Interviewer: The target is a helix-turn-helix domain-containing protein from Actinomycetota: MPARFVSIADVAETLSISSRQAYGLVTSGELPAIKVGKSWRIELTELEAYIQRQYADSQARVAAGDFGDEDER

The starting binder is a nanobody: QVQLQESGGGLVQAGGSLRLSCAASGNISSIVLTGWYRQAPGKERELVASIFLSGGTNYADSVKGRFTISRDNAKNTVYLQMNSLKPEDTAVYYCAALVLYPSGDSEYMFRLKRYWGQGTQVTVSS

Structure prediction before any mutation:
């Protein structure tokens, strides 16, 4: 399958977060992406992997007895 | 251009089971993530479960171990098996699909758009 990329705005829509938050995930490297000119490109497989890590991290926190709010917010 | 049709909702007693179905039509080859959301009166809509095209699944903590999301690719249908139902599960359940579209900027750039079904009522009596 050829690589498929989306924008930061699409990441924000997918994760139901603000564009600022999505930008932060990309610039911190937590969500791997490439920069082409002024624009960030996020491969769909990386977005899926990020979402899976997010759920795994939530489960690890519950398993360790750390009961933050339901969605870490 | 994706249409989602939910079915399988209804009235059930606590401890019972229901199976919701979400049948997709239209440009279905572009769906990359399908999810079930629910909204109870006076509350925010919340994610219940989701399934990626790859097969990866996610669940809200409140339903883990009781609900199972699955997909039948031949029927373009996503299911939510709901077991050990509680009155707190009473809500309108919505199917949503995240759909990939070409952006027009490059052959490798795409846009994502979420499409919603009309919802199906699930009522769990004591």

Where do they meet?

Designer: Numbering runs sequentially along each chain, not by an antibody scheme. The binder's CDR3 loop pairs backbone to backbone with target Phe5 and extends to target Asp10, Glu13 and Thr14. CDR2 and the nearby framework face a target helix bearing Glu48, Ile51, Gln52 and Tyr55. All structures and outcomes here come from comparing computed models, not from measurement.

Interviewer: With that design as the template, what about leucine 100 to alanine and phenylalanine 110 to tyrosine, both in CDR3?

Designer: Predicted affinity increases, and this mutant becomes the template. Leu100 rests against target Arg4 and Leu44, which alanine hardly reaches. Tyr110 keeps phenylalanine's contact with target Arg4 and its backbone hydrogen bond to Phe5. The contacts don't explain the gain, and neither mutation can be credited alone.

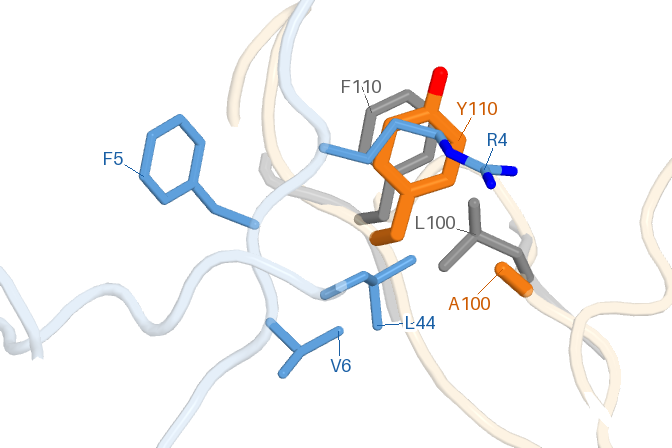
Phenylalanine 110 to tyrosine and leucine 100 to alanine, with old side chains gray, new ones orange, and target Arg4, Phe5, Val6 and Leu44 blue. These views use one predicted model apiece and draw its polar contacts as dashes; the description keeps to bonds found in a majority of the models.

Interviewer: And asparagine 58 to serine in CDR2, with leucine 98 to aspartate in CDR3?

Designer: The calculation strongly disfavors the pair. In the template, Asn58 lies against target Tyr55 and Leu98 against target Thr14, but the mutant cannot be placed reliably. Burying a charge where leucine sits may be costly, though serine could contribute.

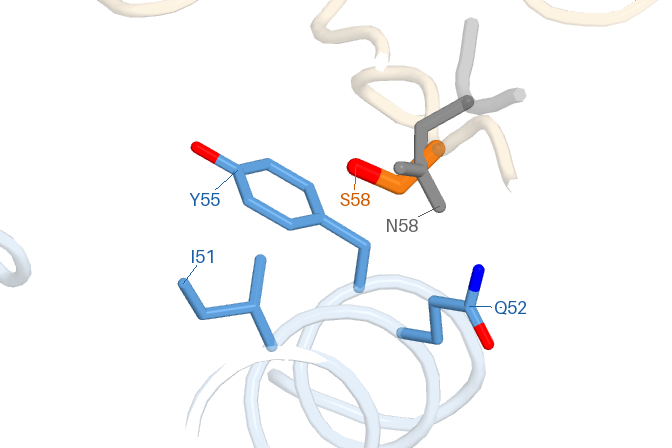
Asparagine 58 to serine, near target Ile51, Gln52 and Tyr55.

Interviewer: What about asparagine 58 to tyrosine, with methionine 109 to asparagine in CDR3?

Designer: Computed binding goes down. Position 58 loses its hold on target Tyr55. Met109 covers target Phe5, Val6 and Arg41, whereas asparagine only hydrogen-bonds to Arg41. That bond apparently cannot replace the packing lost at the two positions.

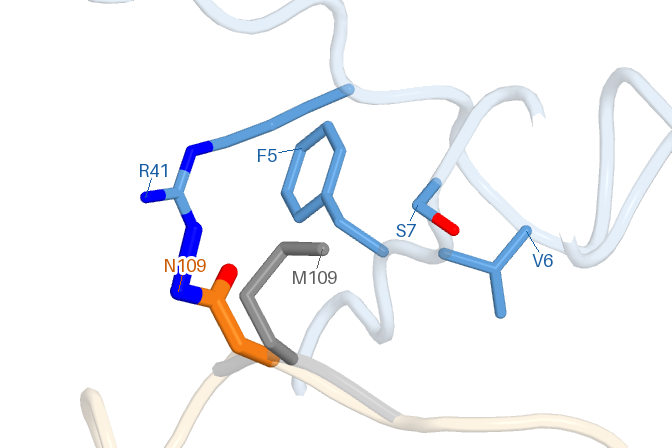
Methionine 109 to asparagine, beside target Phe5, Val6 and Arg41.

Interviewer: Leucine 98 to tyrosine, by itself?

Designer: Predicted affinity decreases sharply. Leucine's contact with target Thr14 gives way to a complex with no dependable arrangement. The space may be too tight for an aromatic ring.

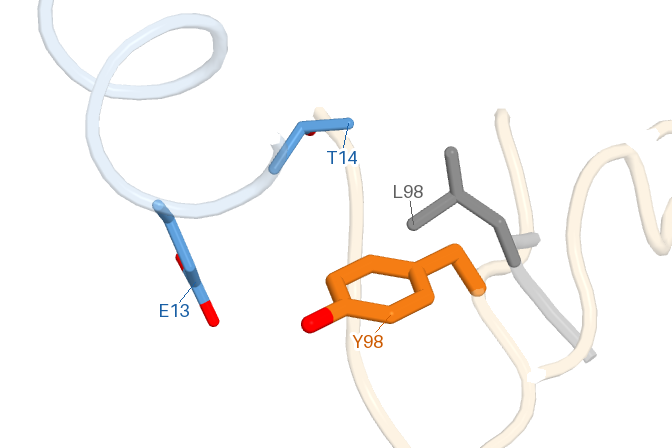
Leucine 98 to tyrosine, near target Glu13 and Thr14.

Interviewer: Within CDR3, how do tyrosine 108 to alanine and tyrosine 110 to phenylalanine fare together?

Designer: The predicted effect is negative. Both positions keep their backbone bonds to target Phe5, and their packing on target Phe5 and Arg4 persists, so the contacts offer no explanation. The ring at 108, the hydroxyl at 110, or both may matter.

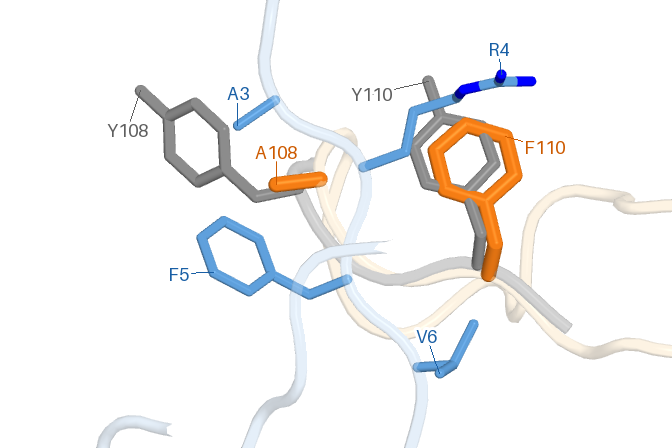
Tyrosine 108 to alanine and tyrosine 110 to phenylalanine, along target Ala3 through Val6.

Interviewer: What does glycine 56 to leucine do in CDR2?

Designer: It is predicted to diminish binding. Glycine grazes target Gln52, and leucine only brushes Gln52 and Glu48. A greasy side chain probably gains little beside these polar residues, and the loop may need glycine's flexibility.

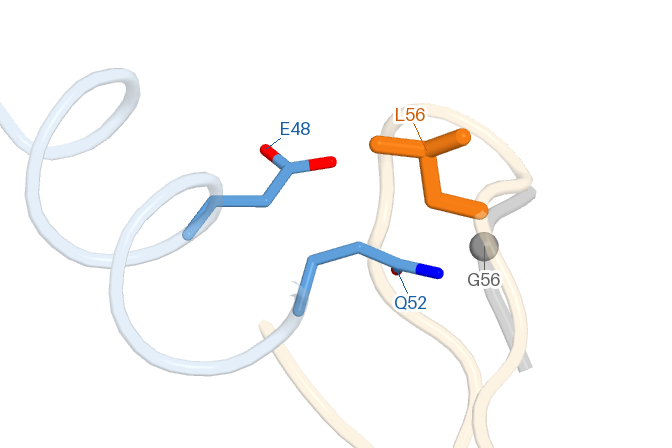
Glycine 56 to leucine, near target Glu48 and Gln52.

Interviewer: And tyrosine 59 to valine, in the same loop?

Designer: Computed binding is essentially unchanged, so the template keeps tyrosine. It skims target Gln59, while valine skims target Tyr55, suggesting a peripheral position.

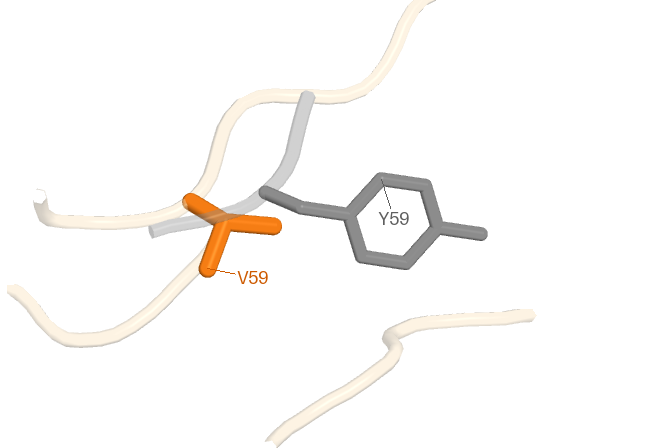
Tyrosine 59 to valine, with no target residue close enough to draw.

Interviewer: Phenylalanine 52 to asparagine, also in CDR2?

Designer: Predicted affinity decreases. The ring lies across target Glu48, Ile51 and Gln52, while asparagine loses Ile51 and scarcely meets the others. Binder Ser54 also loses its bond to Glu48, and binder Asn58 shifts from target Tyr55 to Gln52. Although binder Val32 gains contact with target Leu44, the ring seems important for seating CDR2 on the helix.

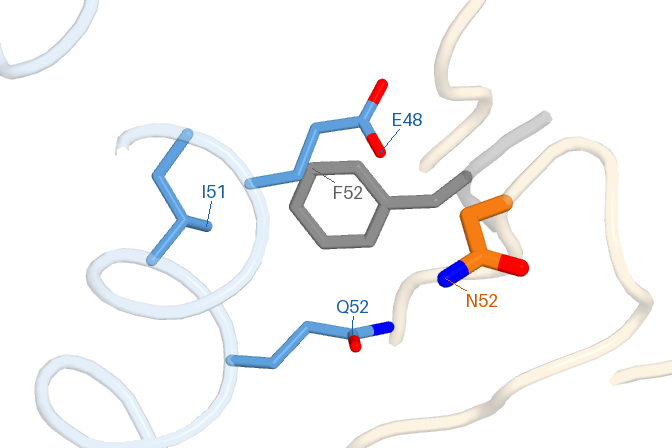
Phenylalanine 52 to asparagine, facing target Glu48, Ile51 and Gln52.

Interviewer: What about nearby serine 54 to alanine?

Designer: That is disfavored by the calculation. Serine hydrogen-bonds to target Glu48, and alanine makes no lasting contact. Since the mutation removes just the hydroxyl, that bond probably contributes.

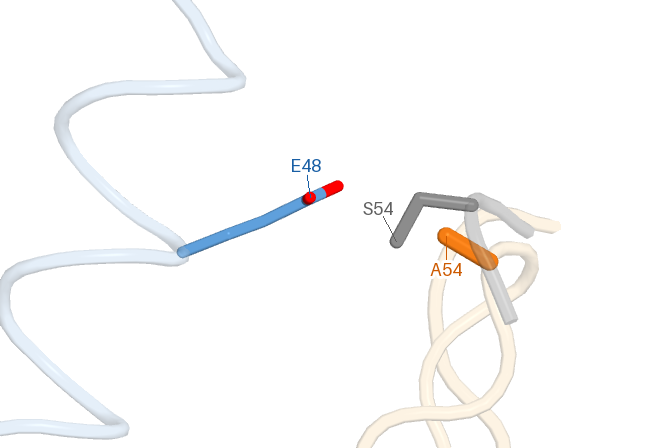
Serine 54 to alanine, beside target Glu48.

Interviewer: Tyrosine 108 to tryptophan, with tyrosine 110 to threonine?

Designer: Computed binding goes down steeply. The tyrosines hold CDR3 along target Arg4 and Phe5, but the mutant's placement is uncertain. Extra bulk at 108 or the missing ring at 110 could be responsible.

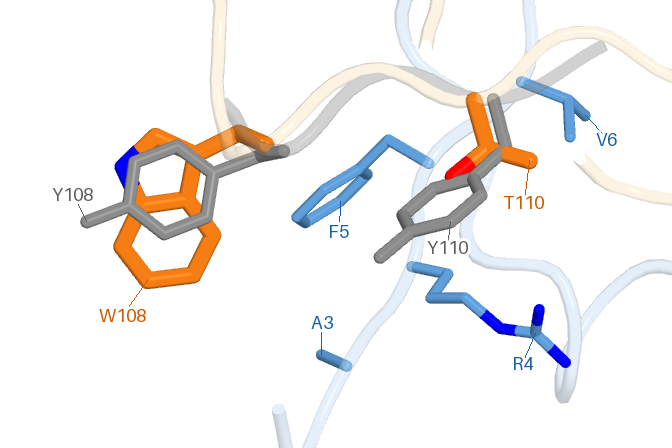
Tyrosine 108 to tryptophan and tyrosine 110 to threonine, along target Ala3 through Val6.

Interviewer: And tyrosine 110 to arginine alone?

Designer: The predicted effect is strongly negative, and no trustworthy binding position emerges. Tyrosine lies against target Arg4, and aromatic rings pair well with arginine's flat, charged end. Another arginine would plausibly repel it.

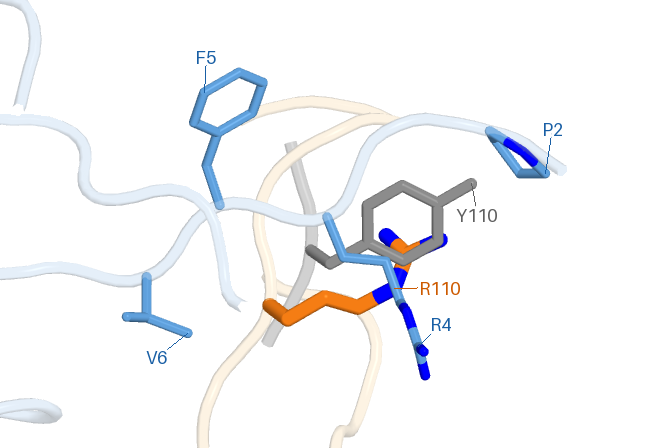
Tyrosine 110 to arginine, near target Pro2, Arg4, Phe5 and Val6.

Interviewer: How about phenylalanine 52 to tyrosine, with tyrosine 108 to tryptophan?

Designer: Together they are predicted to diminish binding. Tyr52 keeps target Glu48 and Ile51 but loses Gln52, and the binder's framework Leu47 parts from target Tyr55. Trp108 retains the contacts with target Phe5. That hints at trouble along the helix, without isolating either mutation.

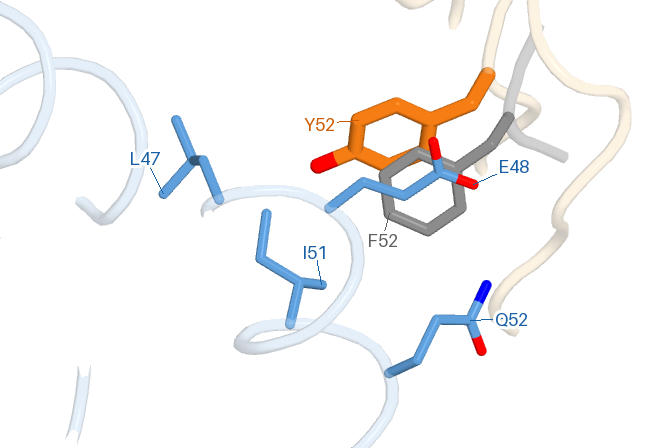
Phenylalanine 52 to tyrosine, facing target Leu47, Glu48, Ile51 and Gln52.

Interviewer: Serine 106 to lysine, in CDR3?

Designer: Predicted affinity decreases. Serine just reaches target Arg41, while lysine finds no stable partner. Its positive charge may be unwelcome near that arginine.

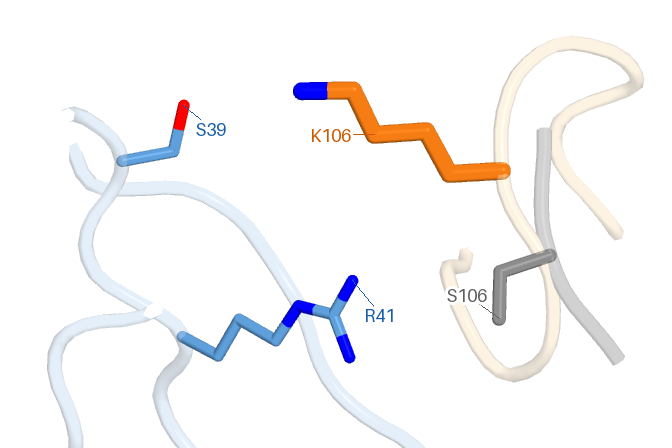
Serine 106 to lysine, near target Ser39 and Arg41.

Interviewer: What happens with methionine 109 to valine?

Designer: Computed binding goes down. Valine still meets target Arg41 but loses Phe5 and Val6. Being hydrophobic seems insufficient here without the length to span the patch.

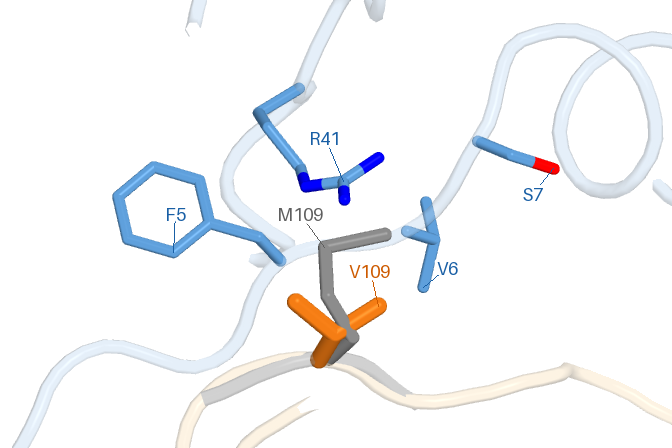
Methionine 109 to valine, beside target Phe5, Val6 and Arg41.

Interviewer: What happens with asparagine 58 to threonine?

Designer: It is predicted to boost binding, and Thr58 joins the template. Threonine keeps the contact with target Tyr55 and adds target Gln52, although binder Phe52 lets go of that glutamine. Its compact, branched shape may fit the helix more snugly.

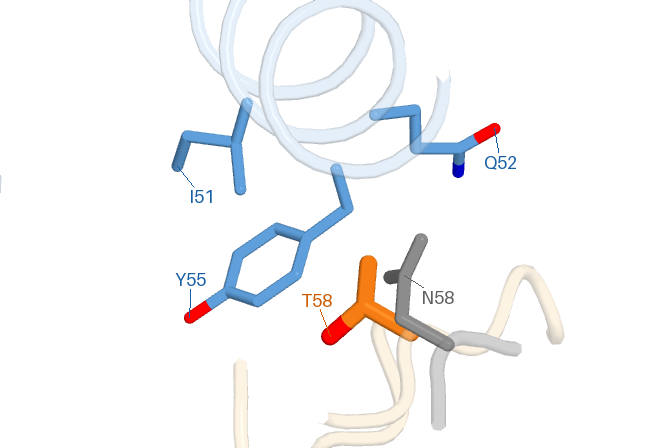
Asparagine 58 to threonine, near target Ile51, Gln52 and Tyr55.

Interviewer: Tyrosine 108 to glycine, with tyrosine 110 to leucine?

Designer: This mutant is heavily disfavored by the calculation. The backbone bonds to target Phe5 survive and Leu110 still meets target Arg4, while binder Thr58 loses target Gln52. That hardly explains so large a drop. Glycine may loosen the loop, and leucine may substitute poorly for a ring.

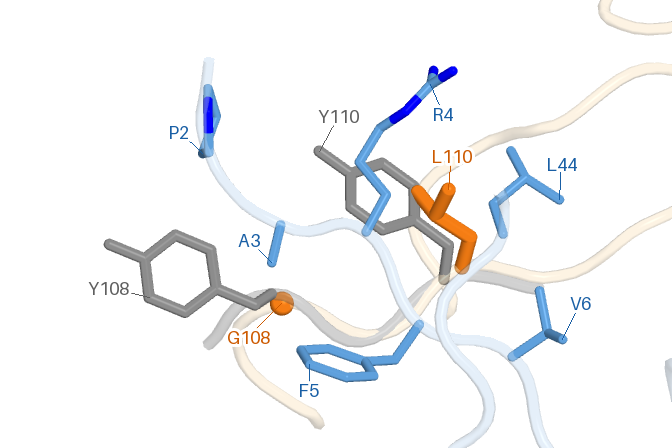
Tyrosine 108 to glycine and tyrosine 110 to leucine, with target Pro2 through Val6 and Leu44.

Interviewer: And tyrosine 110 to leucine with leucine 112 to isoleucine, further along CDR3?

Designer: Predicted affinity decreases greatly. Position 110 keeps its contacts, and Ile112 holds target Val6 and Asp10 but loses Leu44. Binder Thr58 loses target Gln52, while binder Arg114 gains a hydrogen bond to target Ser16. Both mutants with Leu110 fare very poorly, which casts suspicion on it, though neither isolates it.

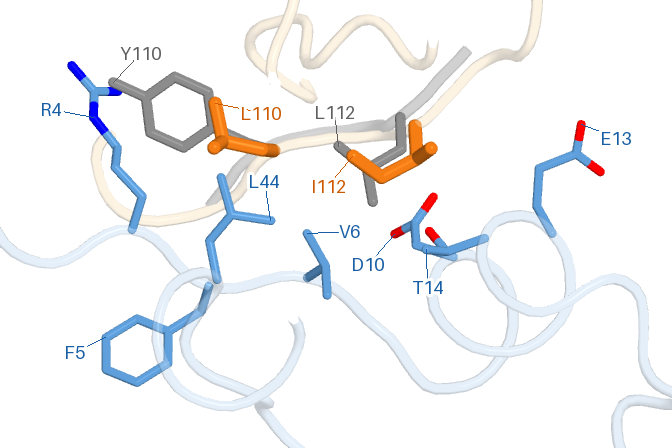
Leucine 112 to isoleucine and tyrosine 110 to leucine, with target Arg4, Val6, Asp10 and Leu44.

Interviewer: What about valine 32 to phenylalanine in CDR1, with methionine 109 to phenylalanine?

Designer: Computed binding goes up, and both enter the template. Val32 only grazes target Arg4 and Leu44, whereas Phe32 settles against target Leu44, Leu47 and Glu48. Phe109 keeps target Phe5 and Arg41 and trades Val6 for Val36. Elsewhere, binder Leu53 gains target Met1 and binder Asp61 hydrogen-bonds to target Gln59, while Thr58 loses target Gln52. The rings plausibly cover more hydrophobic surface, but their shares cannot be separated.

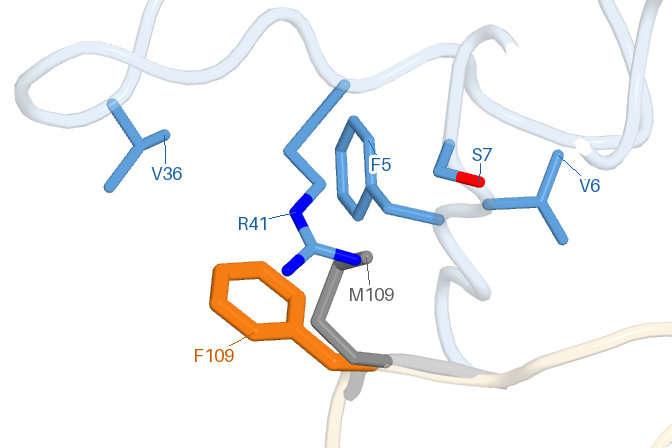
Methionine 109 to phenylalanine, among target Phe5, Val6, Val36 and Arg41.

Interviewer: Which design comes out best overall?

Designer: This one, carrying Phe32, Thr58, Ala100, Phe109 and Tyr110. Its predicted binding is far better than the starting design's, and its interface is modelled with confidence. Its sequence is: QVQLQESGGGLVQAGGSLRLSCAASGNISSIFLTGWYRQAPGKERELVASIFLSGGTTYADSVKGRFTISRDNAKNTVYLQMNSLKPEDTAVYYCAALVAYPSGDSEYFYRLKRYWGQGTQVTVSS

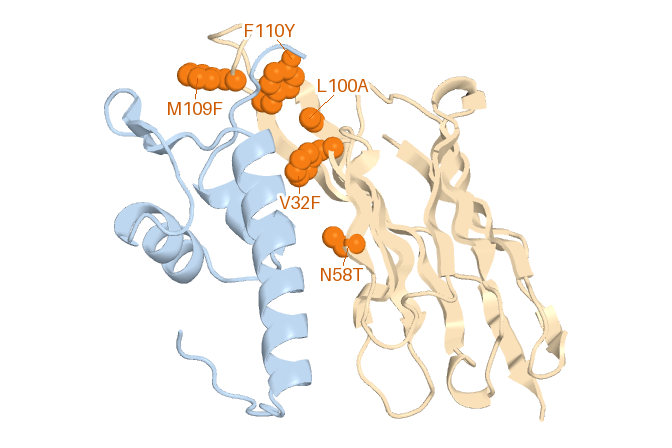
The whole final complex, with the target pale blue, the binder pale orange, and side chains that differ from the start as orange spheres.

Interviewer: So what does this target want from a binder?

Designer: The predictions favor a CDR3 that pairs its backbone with target Phe5 and carries tyrosines at 108 and 110, the latter against target Arg4. Backbone pairing alone appears insufficient. Position 109 suits a large hydrophobic side chain reaching target Phe5 and Arg41. The favored design also keeps Leu98 against target Thr14 and Leu112 against target Val6, Asp10 and Leu44, while alanine suffices at 100.

Along the target's helix, they favor phenylalanine at binder position 52, a hydroxyl at 54 for target Glu48, glycine at 56 and threonine at 58. Phenylalanine at 32 is favored at least alongside Phe109.

They argue against arginine at 110 or lysine at 106, both near target arginines, and against tyrosine at 98 or short side chains at 52 and 109. Every mutant lacking an aromatic ring at 110 is predicted to bind far worse.